# Mutating a minibinder against an Actinophytocola anti-sigma factor antagonist

The target is an anti-sigma factor antagonist from Actinophytocola, or possibly one domain of it.

Target sequence: MADALRRRPLLDVGVRPVGDGVALVTVSGEVDIATVPSLRAVLLPQAADHAVRLLVCDLSRVTFFGCSGVTALLDANAALTARGARLRLVAQTHAVLRPLAVTGMLSVLPVSSDVRGTLF

Starting binder sequence: PSKSEKKEILIKMFIKQFKIYSEEVKEKEKEIENADEEAKKEFEELVKSYFRELLDALLAILEL

Predicted complex (target, then binder):
Amino acid sequence: MADALRRRPLLDVGVRPVGDGVALVTVSGEVDIATVPSLRAVLLPQAADHAVRLLVCDLSRVTFFGCSGVTALLDANAALTARGARLRLVAQTHAVLRPLAVTGMLSVLPVSSDVRGTLF
Amino acid sequence: PSKSEKKEILIKMFIKQFKIYSEEVKEKEKEIENADEEAKKEFEELVKSYFRELLDALLAILEL
Repeated sequence: MADALRRRPLLDVGVRPVGDGVALVTVSGEVDIATVPSLRAVLLPQAADHAVRLLVCDLSRVTFFGCSGVTALLDANAALTARGARLRLVAQTHAVLRPLAVTGMLSVLPVSSDVRGTLF
Repeated sequence: PSKSEKKEILIKMFIKQFKIYSEEVKEKEKEIENADEEAKKEFEELVKSYFRELLDALLAILEL
């Protein structure tokens, strides 16, 4: 049995459908210039998927969030809103909220504090 | 948004981050002058974190 030495990636991005045109992207680790291509590789196809009417990006486990991550979110938001769909962010930590607040992006990218409330 | 529009957004974000973060560092530096070693270490980590955020913004601009 192969074990047990775990490698933790600097960024881990998952996606799952929630139903009724809702997709959930979960992000953990660090979002910076080196890792943002991995985020884009999941996030942007979901934003372009016409079956997706609401894309929820859960950033609750993100420990660093740079401006490179903000541009990925803006691109996803632009793609979704262009076809009448929506982007919702979930975040509670200073690691994500502070860069968004300081840069003035909270007025553009709505943020909720809980994934369950965002899905309703 | 175009490449030029994204670059302009990133430059504005960098300028805001730099202004706010530098003021906070200056203010906190005064507060930790006589603080214990744990507080001084926390200040060093804060400065490193802010520098990393500013560097990421600059690198994102250069990628465009």

All structures and outcomes here are computed predictions, and none comes from an experiment.

## A57S

The A57S variant ranks lower than the starting design, which remains the incumbent. Ala57, in the binder's second helix, rests against the target's Cys67. Serine keeps that contact, and binder Lys16 even picks up target Val102, so no lost contact explains the drop. The hydroxyl may be costly to bury without a partner.

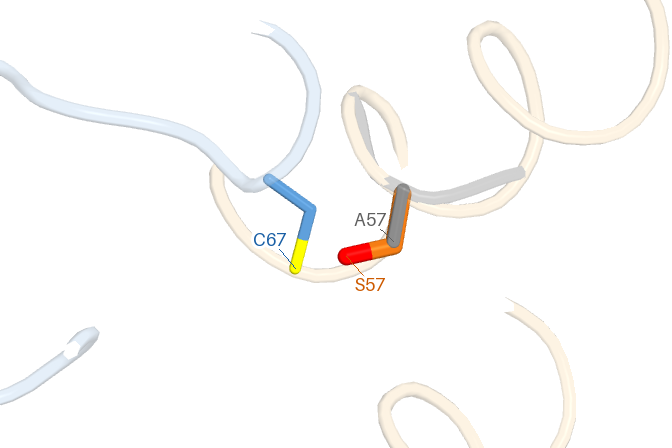
A57S beside target Cys67, with the old side chain in gray, the new one in orange and the target in blue. Here and below, any dashes link polar atoms that lie close in one sampled model; the text goes by what most predictions agree on, which may be fewer bonds.

## Q17L and R52D

Combining Q17L with R52D makes binding far less likely, by the model. In the incumbent, Gln17 in the first helix touches target Thr103, while Arg52 in the second lies against target Phe64 and forms salt bridges with Glu30 and Asp32. The variant cannot be placed reliably, so its contacts are unknown. An aspartate facing those acids is a natural suspect, but the pair is not separated here.

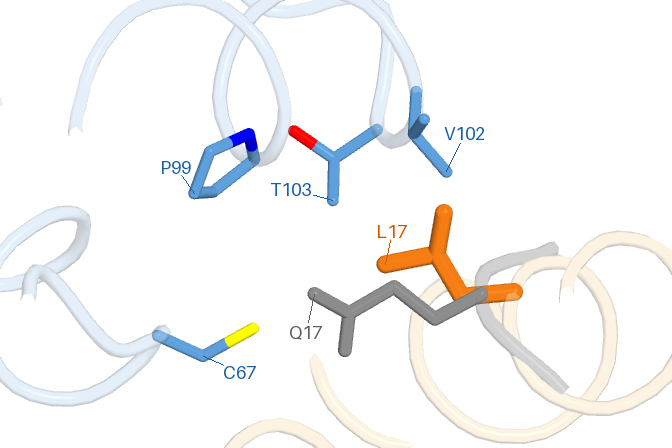
Q17L, with the variant laid onto the earlier design's pose, near target Cys67, Pro99, Val102 and Thr103.

## I9R and R52I

With I9R and R52I, the binder ranks far lower. Ile9 in the first helix only grazes target Leu74, whereas arginine sits against it and pairs with target Asp75. Ile52 keeps target Phe64 but gives up the salt bridges, and binder Gln17, Asp56 and Ala60 also lose contacts. Losing Arg52 is common to this variant and the previous one, which suggests its charge matters without proving it.

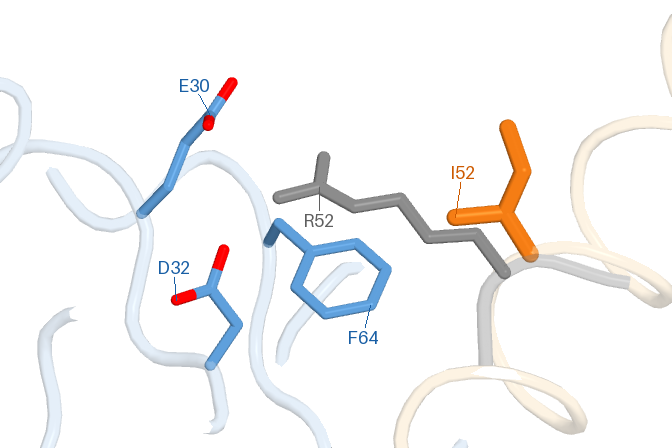
R52I beside target Glu30, Asp32 and Phe64.

## S49M

S49M ranks higher and becomes the incumbent. Position 49 lies in the second helix, where serine and methionine alike only brush target Phe64, so the contacts do not explain the gain. Methionine favors helices more than serine does and offers a greasier neighbor to the aromatic ring, and either property might help.

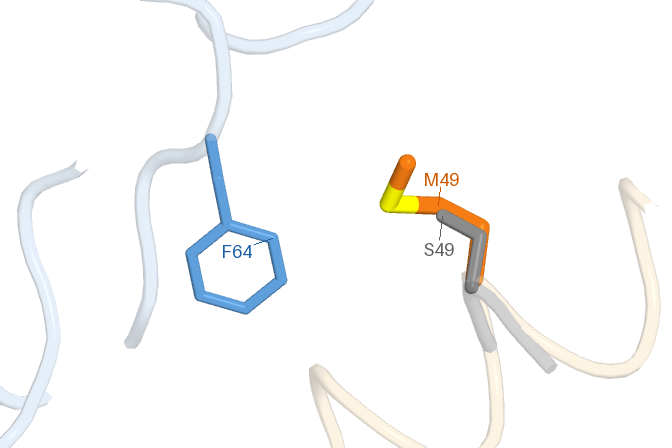
S49M beside target Phe64.

## Y21K and Y50F

A steep fall in rank follows Y21K and Y50F, and the S49M design stands. Tyr21, in the first helix, lies against target Arg98 and Val102. Lysine loses that packing and brings a positive charge near the arginine. In the second helix, Tyr50's faint contact with Arg98 disappears with phenylalanine, and binder Gln17 also leaves target Thr103. Repulsion is plausible, though either mutation could contribute.

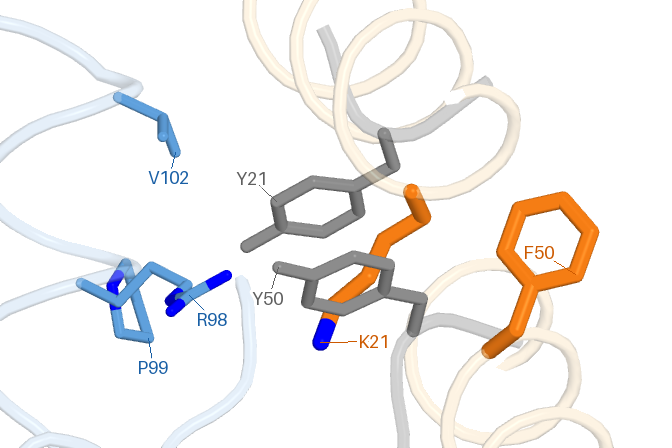
Y21K and Y50F with target Arg98, Pro99 and Val102.

## Y21Q

On its own, Y21Q is much less likely to bind, by the model. Glutamine loses target Val102 and scarcely reaches Arg98. Since it is neutral, a large loss here needs no charge clash, and the missing ring is probably enough.

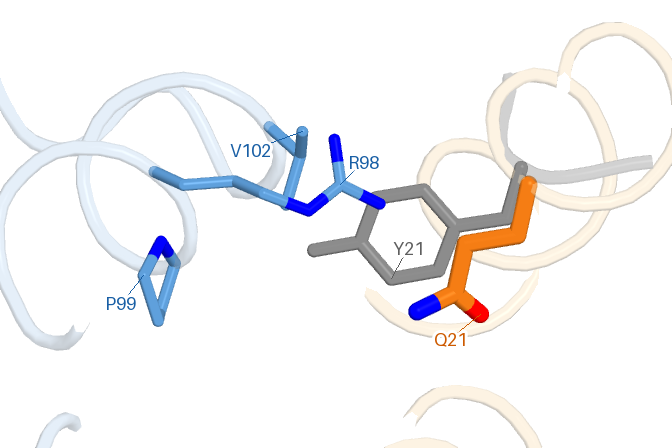
Y21Q near target Arg98, Pro99 and Val102.

## Y21L

Y21L also ranks far below the incumbent. The model finds no dependable arrangement of the complex, so leucine's contacts cannot be read. Charged, polar and aliphatic replacements have now all fared badly. I infer that tyrosine's reach and flat face suit target Arg98 and Val102 in a way that hydrophobicity alone does not.

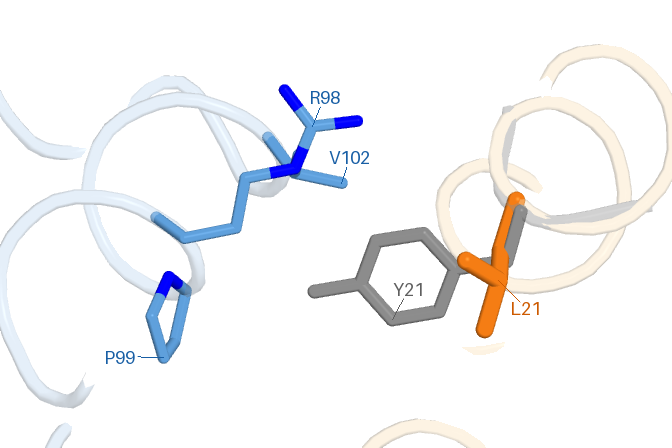
Y21L, superposed on the earlier design's pose, near target Arg98, Pro99 and Val102.

## L10Y

The L10Y variant ranks lower and is dropped. Leu10, in the first helix, fits against target Cys67 and Thr71, and tyrosine keeps only Thr71. A long, rigid ring seems to match this surface less well than a branched aliphatic side chain.

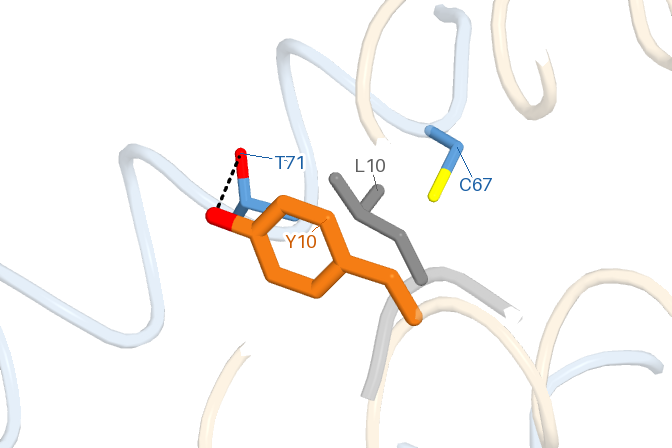
L10Y beside target Cys67 and Thr71.

## Q17L and E53Q

Together, Q17L and E53Q rank higher and are carried forward with Met49. Leu17 touches target Val102 and Thr103, as glutamine does in the incumbent, but with a nonpolar surface. In the second helix, Gln53 keeps the glutamate's contact with target Phe64 and adds a hydrogen bond to the backbone of Phe65. An amide can donate such a bond, which a charged carboxylate cannot. Binder Ile9 also settles against target Leu74.

Neither mutation can take sole credit. Leu17 is evidently tolerated here, however, which points toward R52D as the cause of the earlier collapse.

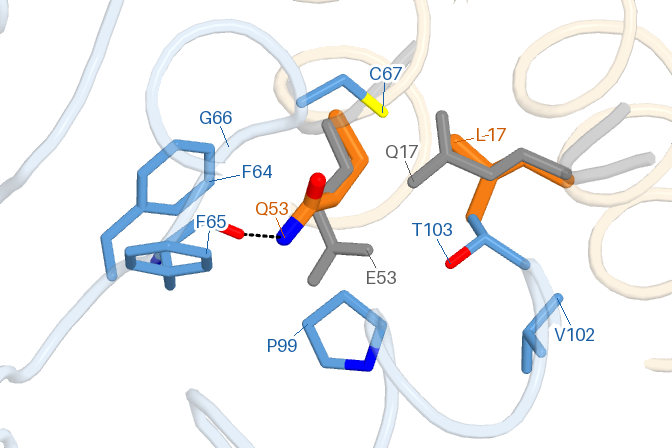
Q17L and E53Q with target Phe64, Phe65, Gly66, Cys67, Pro99, Val102 and Thr103.

## D56E and A60L

D56E with A60L, both in the second helix, ranks below the new incumbent. Asp56 hydrogen-bonds to the target backbone at Ile33, Cys67 and Ser68, and to the Ser68 side chain, despite sitting close to target Asp32. Glutamate eases that proximity but loses the Ser68 backbone bond. Leu60 extends alanine's contact with Ser68 to target Ile33 and Cys67.

Meanwhile, binder Lys6, Ile9 and Leu10 lose packing against target Asp75, Leu74 and Cys67, respectively. Extra bulk on the second helix may be levering the first away.

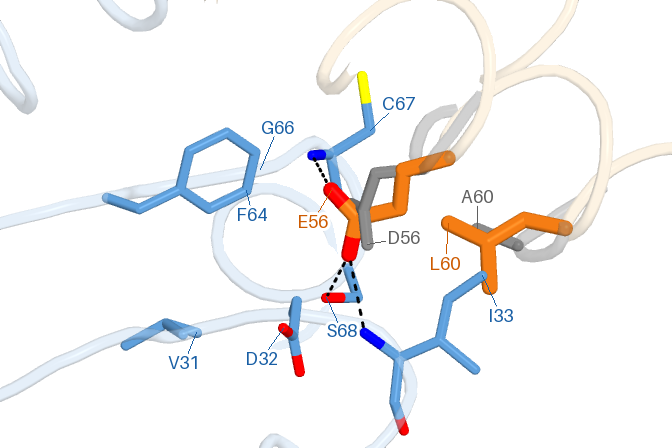
D56E and A60L with target Val31, Asp32, Ile33, Phe64, Gly66, Cys67 and Ser68.

## E24P and E63P

The model makes binding far less likely with E24P and E63P. Glu24 in the first helix loses its salt bridge to target Arg98, and Glu63 at the end of the second loses target Ile33. Neither proline makes a lasting contact, and binder Lys16 and Leu17 leave target Thr103. Proline also disrupts helical hydrogen bonding, so backbone strain and lost contacts are confounded.

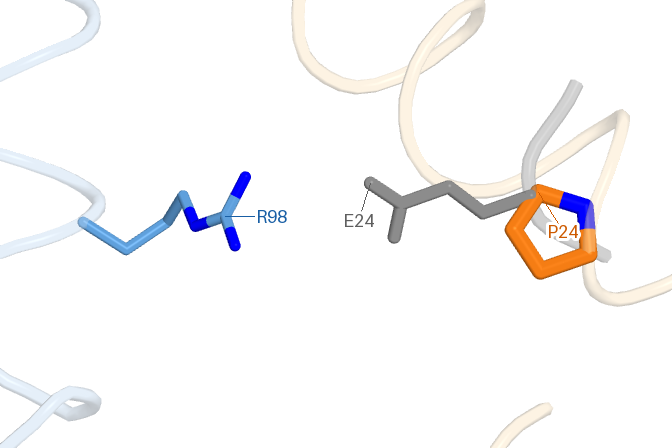
E24P near target Arg98.

## I9V and E24K

Pairing I9V with E24K ranks far lower. The shorter valine hardly reaches target Leu74, and Lys24 replaces the salt bridge to target Arg98 with opposing positive charges. The binder shifts, and its Lys6, Leu10 and Met13 lose packing with target Asp75, Thr71 and Met105, respectively. The charge reversal may dominate, but it is not tested alone.

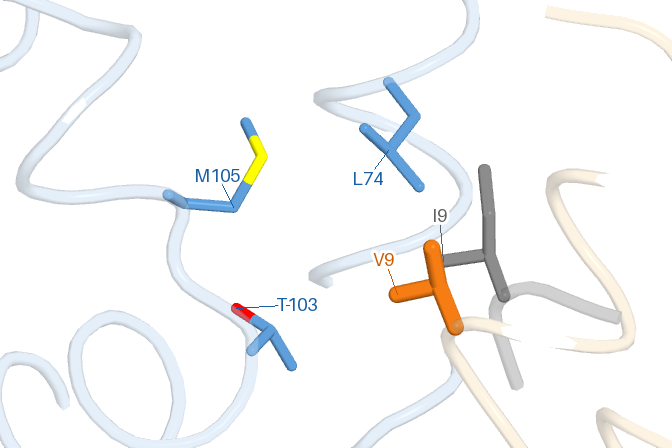
I9V with target Leu74, Thr103 and Met105.

## I9A

I9A ranks lower, leaving the incumbent unchanged. Alanine gives up isoleucine's contact with target Leu74, while binder Lys6 loses its packing with target Asp75 and Met13 loses target Met105. Those neighboring losses also accompany the valine variant, so Ile9's bulk probably helps seat this stretch of helix.

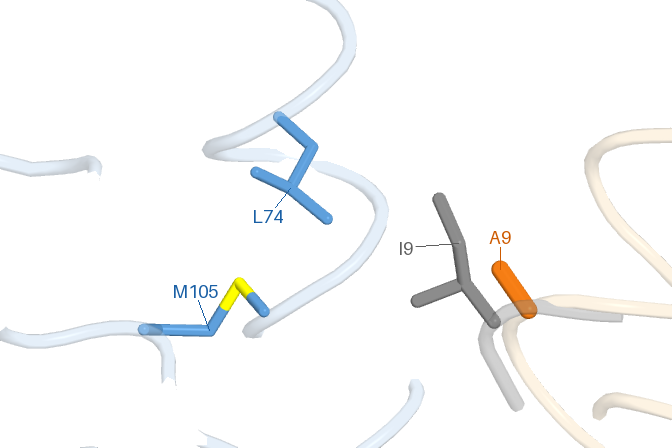
I9A with target Leu74 and Met105.

## K6R

Although it conserves charge, K6R is less likely to bind, by the model, and is not kept. Near the start of the first helix, either side chain pairs with target Asp75 and sits close to target Arg40, but arginine shifts its packing from Asp75 to Thr71. Binder Gln53 gains target Pro99, while Met13 loses target Met105 and Glu63 loses target Ile33. The larger head group may disturb the overall seating.

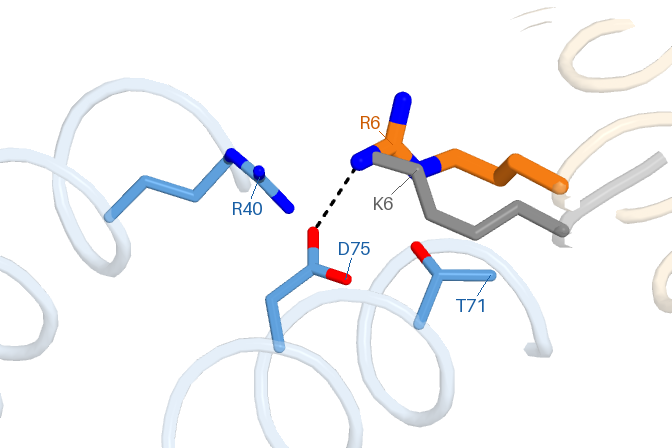
K6R with target Arg40, Thr71 and Asp75.

## P1M

P1M ranks about level with the incumbent, so proline stays. At the binder's N-terminus, ahead of the first helix, both residues touch target Leu74, and Met1 adds a hydrogen bond from its backbone to target Asp75. Such a bond at a presumably mobile chain end may be worth little.

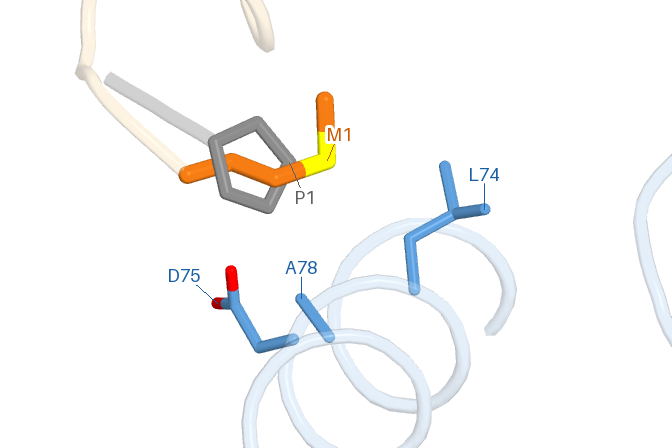
P1M with target Leu74, Asp75 and Ala78.

## L10Q

L10Q drops far below the incumbent. Glutamine holds neither of leucine's target partners, Cys67 and Thr71, and binder Lys6 loses its salt bridge to target Asp75. New contacts from binder Leu17, Tyr21 and Met49 to target Cys67, Arg98 and Ala95, respectively, do not compensate. Taken with L10Y, this suggests position 10 needs both nonpolar character and the right shape.

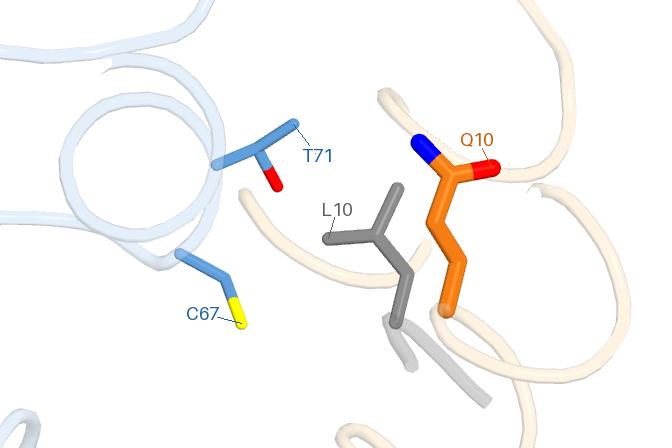
L10Q beside target Cys67 and Thr71.

## I20G and D56E

The variant carrying I20G and D56E ranks lower and is set aside. Ile20, in the first helix, rests against target Val102, whereas glycine only skims Val102 and Arg98 and may loosen the helix. Glu56 keeps the aspartate's hydrogen bonds this time and adds target Phe64. Yet binder Lys6 and Ile9 again lose packing with target Asp75 and Leu74. That recurrence hints at a cost from the longer acid, though D56E never appears alone.

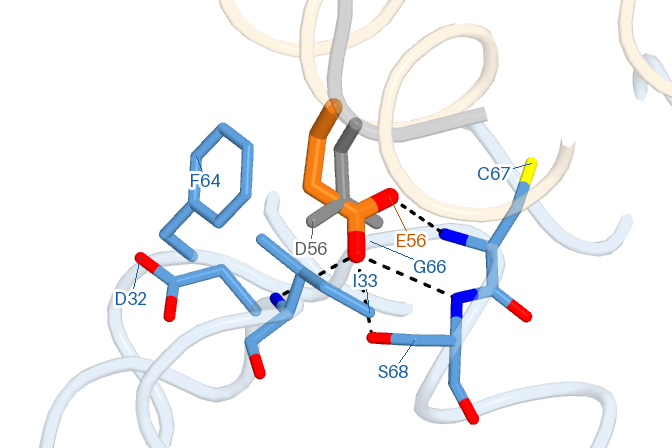
D56E with target Asp32, Ile33, Phe64, Gly66, Cys67 and Ser68.

## The resulting design

The best design carries Q17L, S49M and E53Q. It ranks far higher than the start, and its interface is predicted with confidence. Met49 now lies properly against target Phe64.

Final binder sequence: PSKSEKKEILIKMFIKLFKIYSEEVKEKEKEIENADEEAKKEFEELVKMYFRQLLDALLAILEL

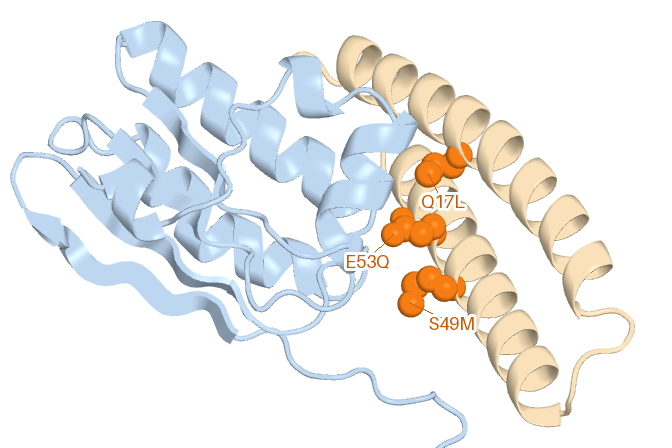
The whole final complex, with the target in pale blue, the binder in pale orange and side chains that differ from the start as orange spheres.

## What the target wants

Along the binder's first helix, the predictions favor well-fitted nonpolar side chains. Ile9 meets target Leu74, Leu10 meets Cys67 and Thr71, and Met13 spans Cys67, Val70, Thr103 and Met105. Leu17, Ile20 and Tyr21 gather around target Val102. Single mutations support Tyr21 and Leu10 most strongly, followed by Ile9, while Met13 is untested. Complementary charges flank this strip, with Lys6, preferred over arginine, at target Asp75 and Glu24 at target Arg98.

On the second helix, the predictions favor Met49 and Gln53 beside target Phe64, Arg52 facing target Glu30 and Asp32, and the short Asp56 bonding to the backbone around target Ile33, Cys67 and Ser68. Alanine suits position 57 and probably 60. The evidence for positions 17, 20, 24, 52, 53, 56 and 60 comes only from paired mutations and is less certain.

The predictions argue against removing the ring at 21, putting a polar or aromatic residue at 10, or shrinking 9. More tentatively, they disfavor positive charge near target Arg98, an acid at 52, and proline or glycine within the helices. An added contact is not enough in itself, since several variants gain locally while losing their seating elsewhere.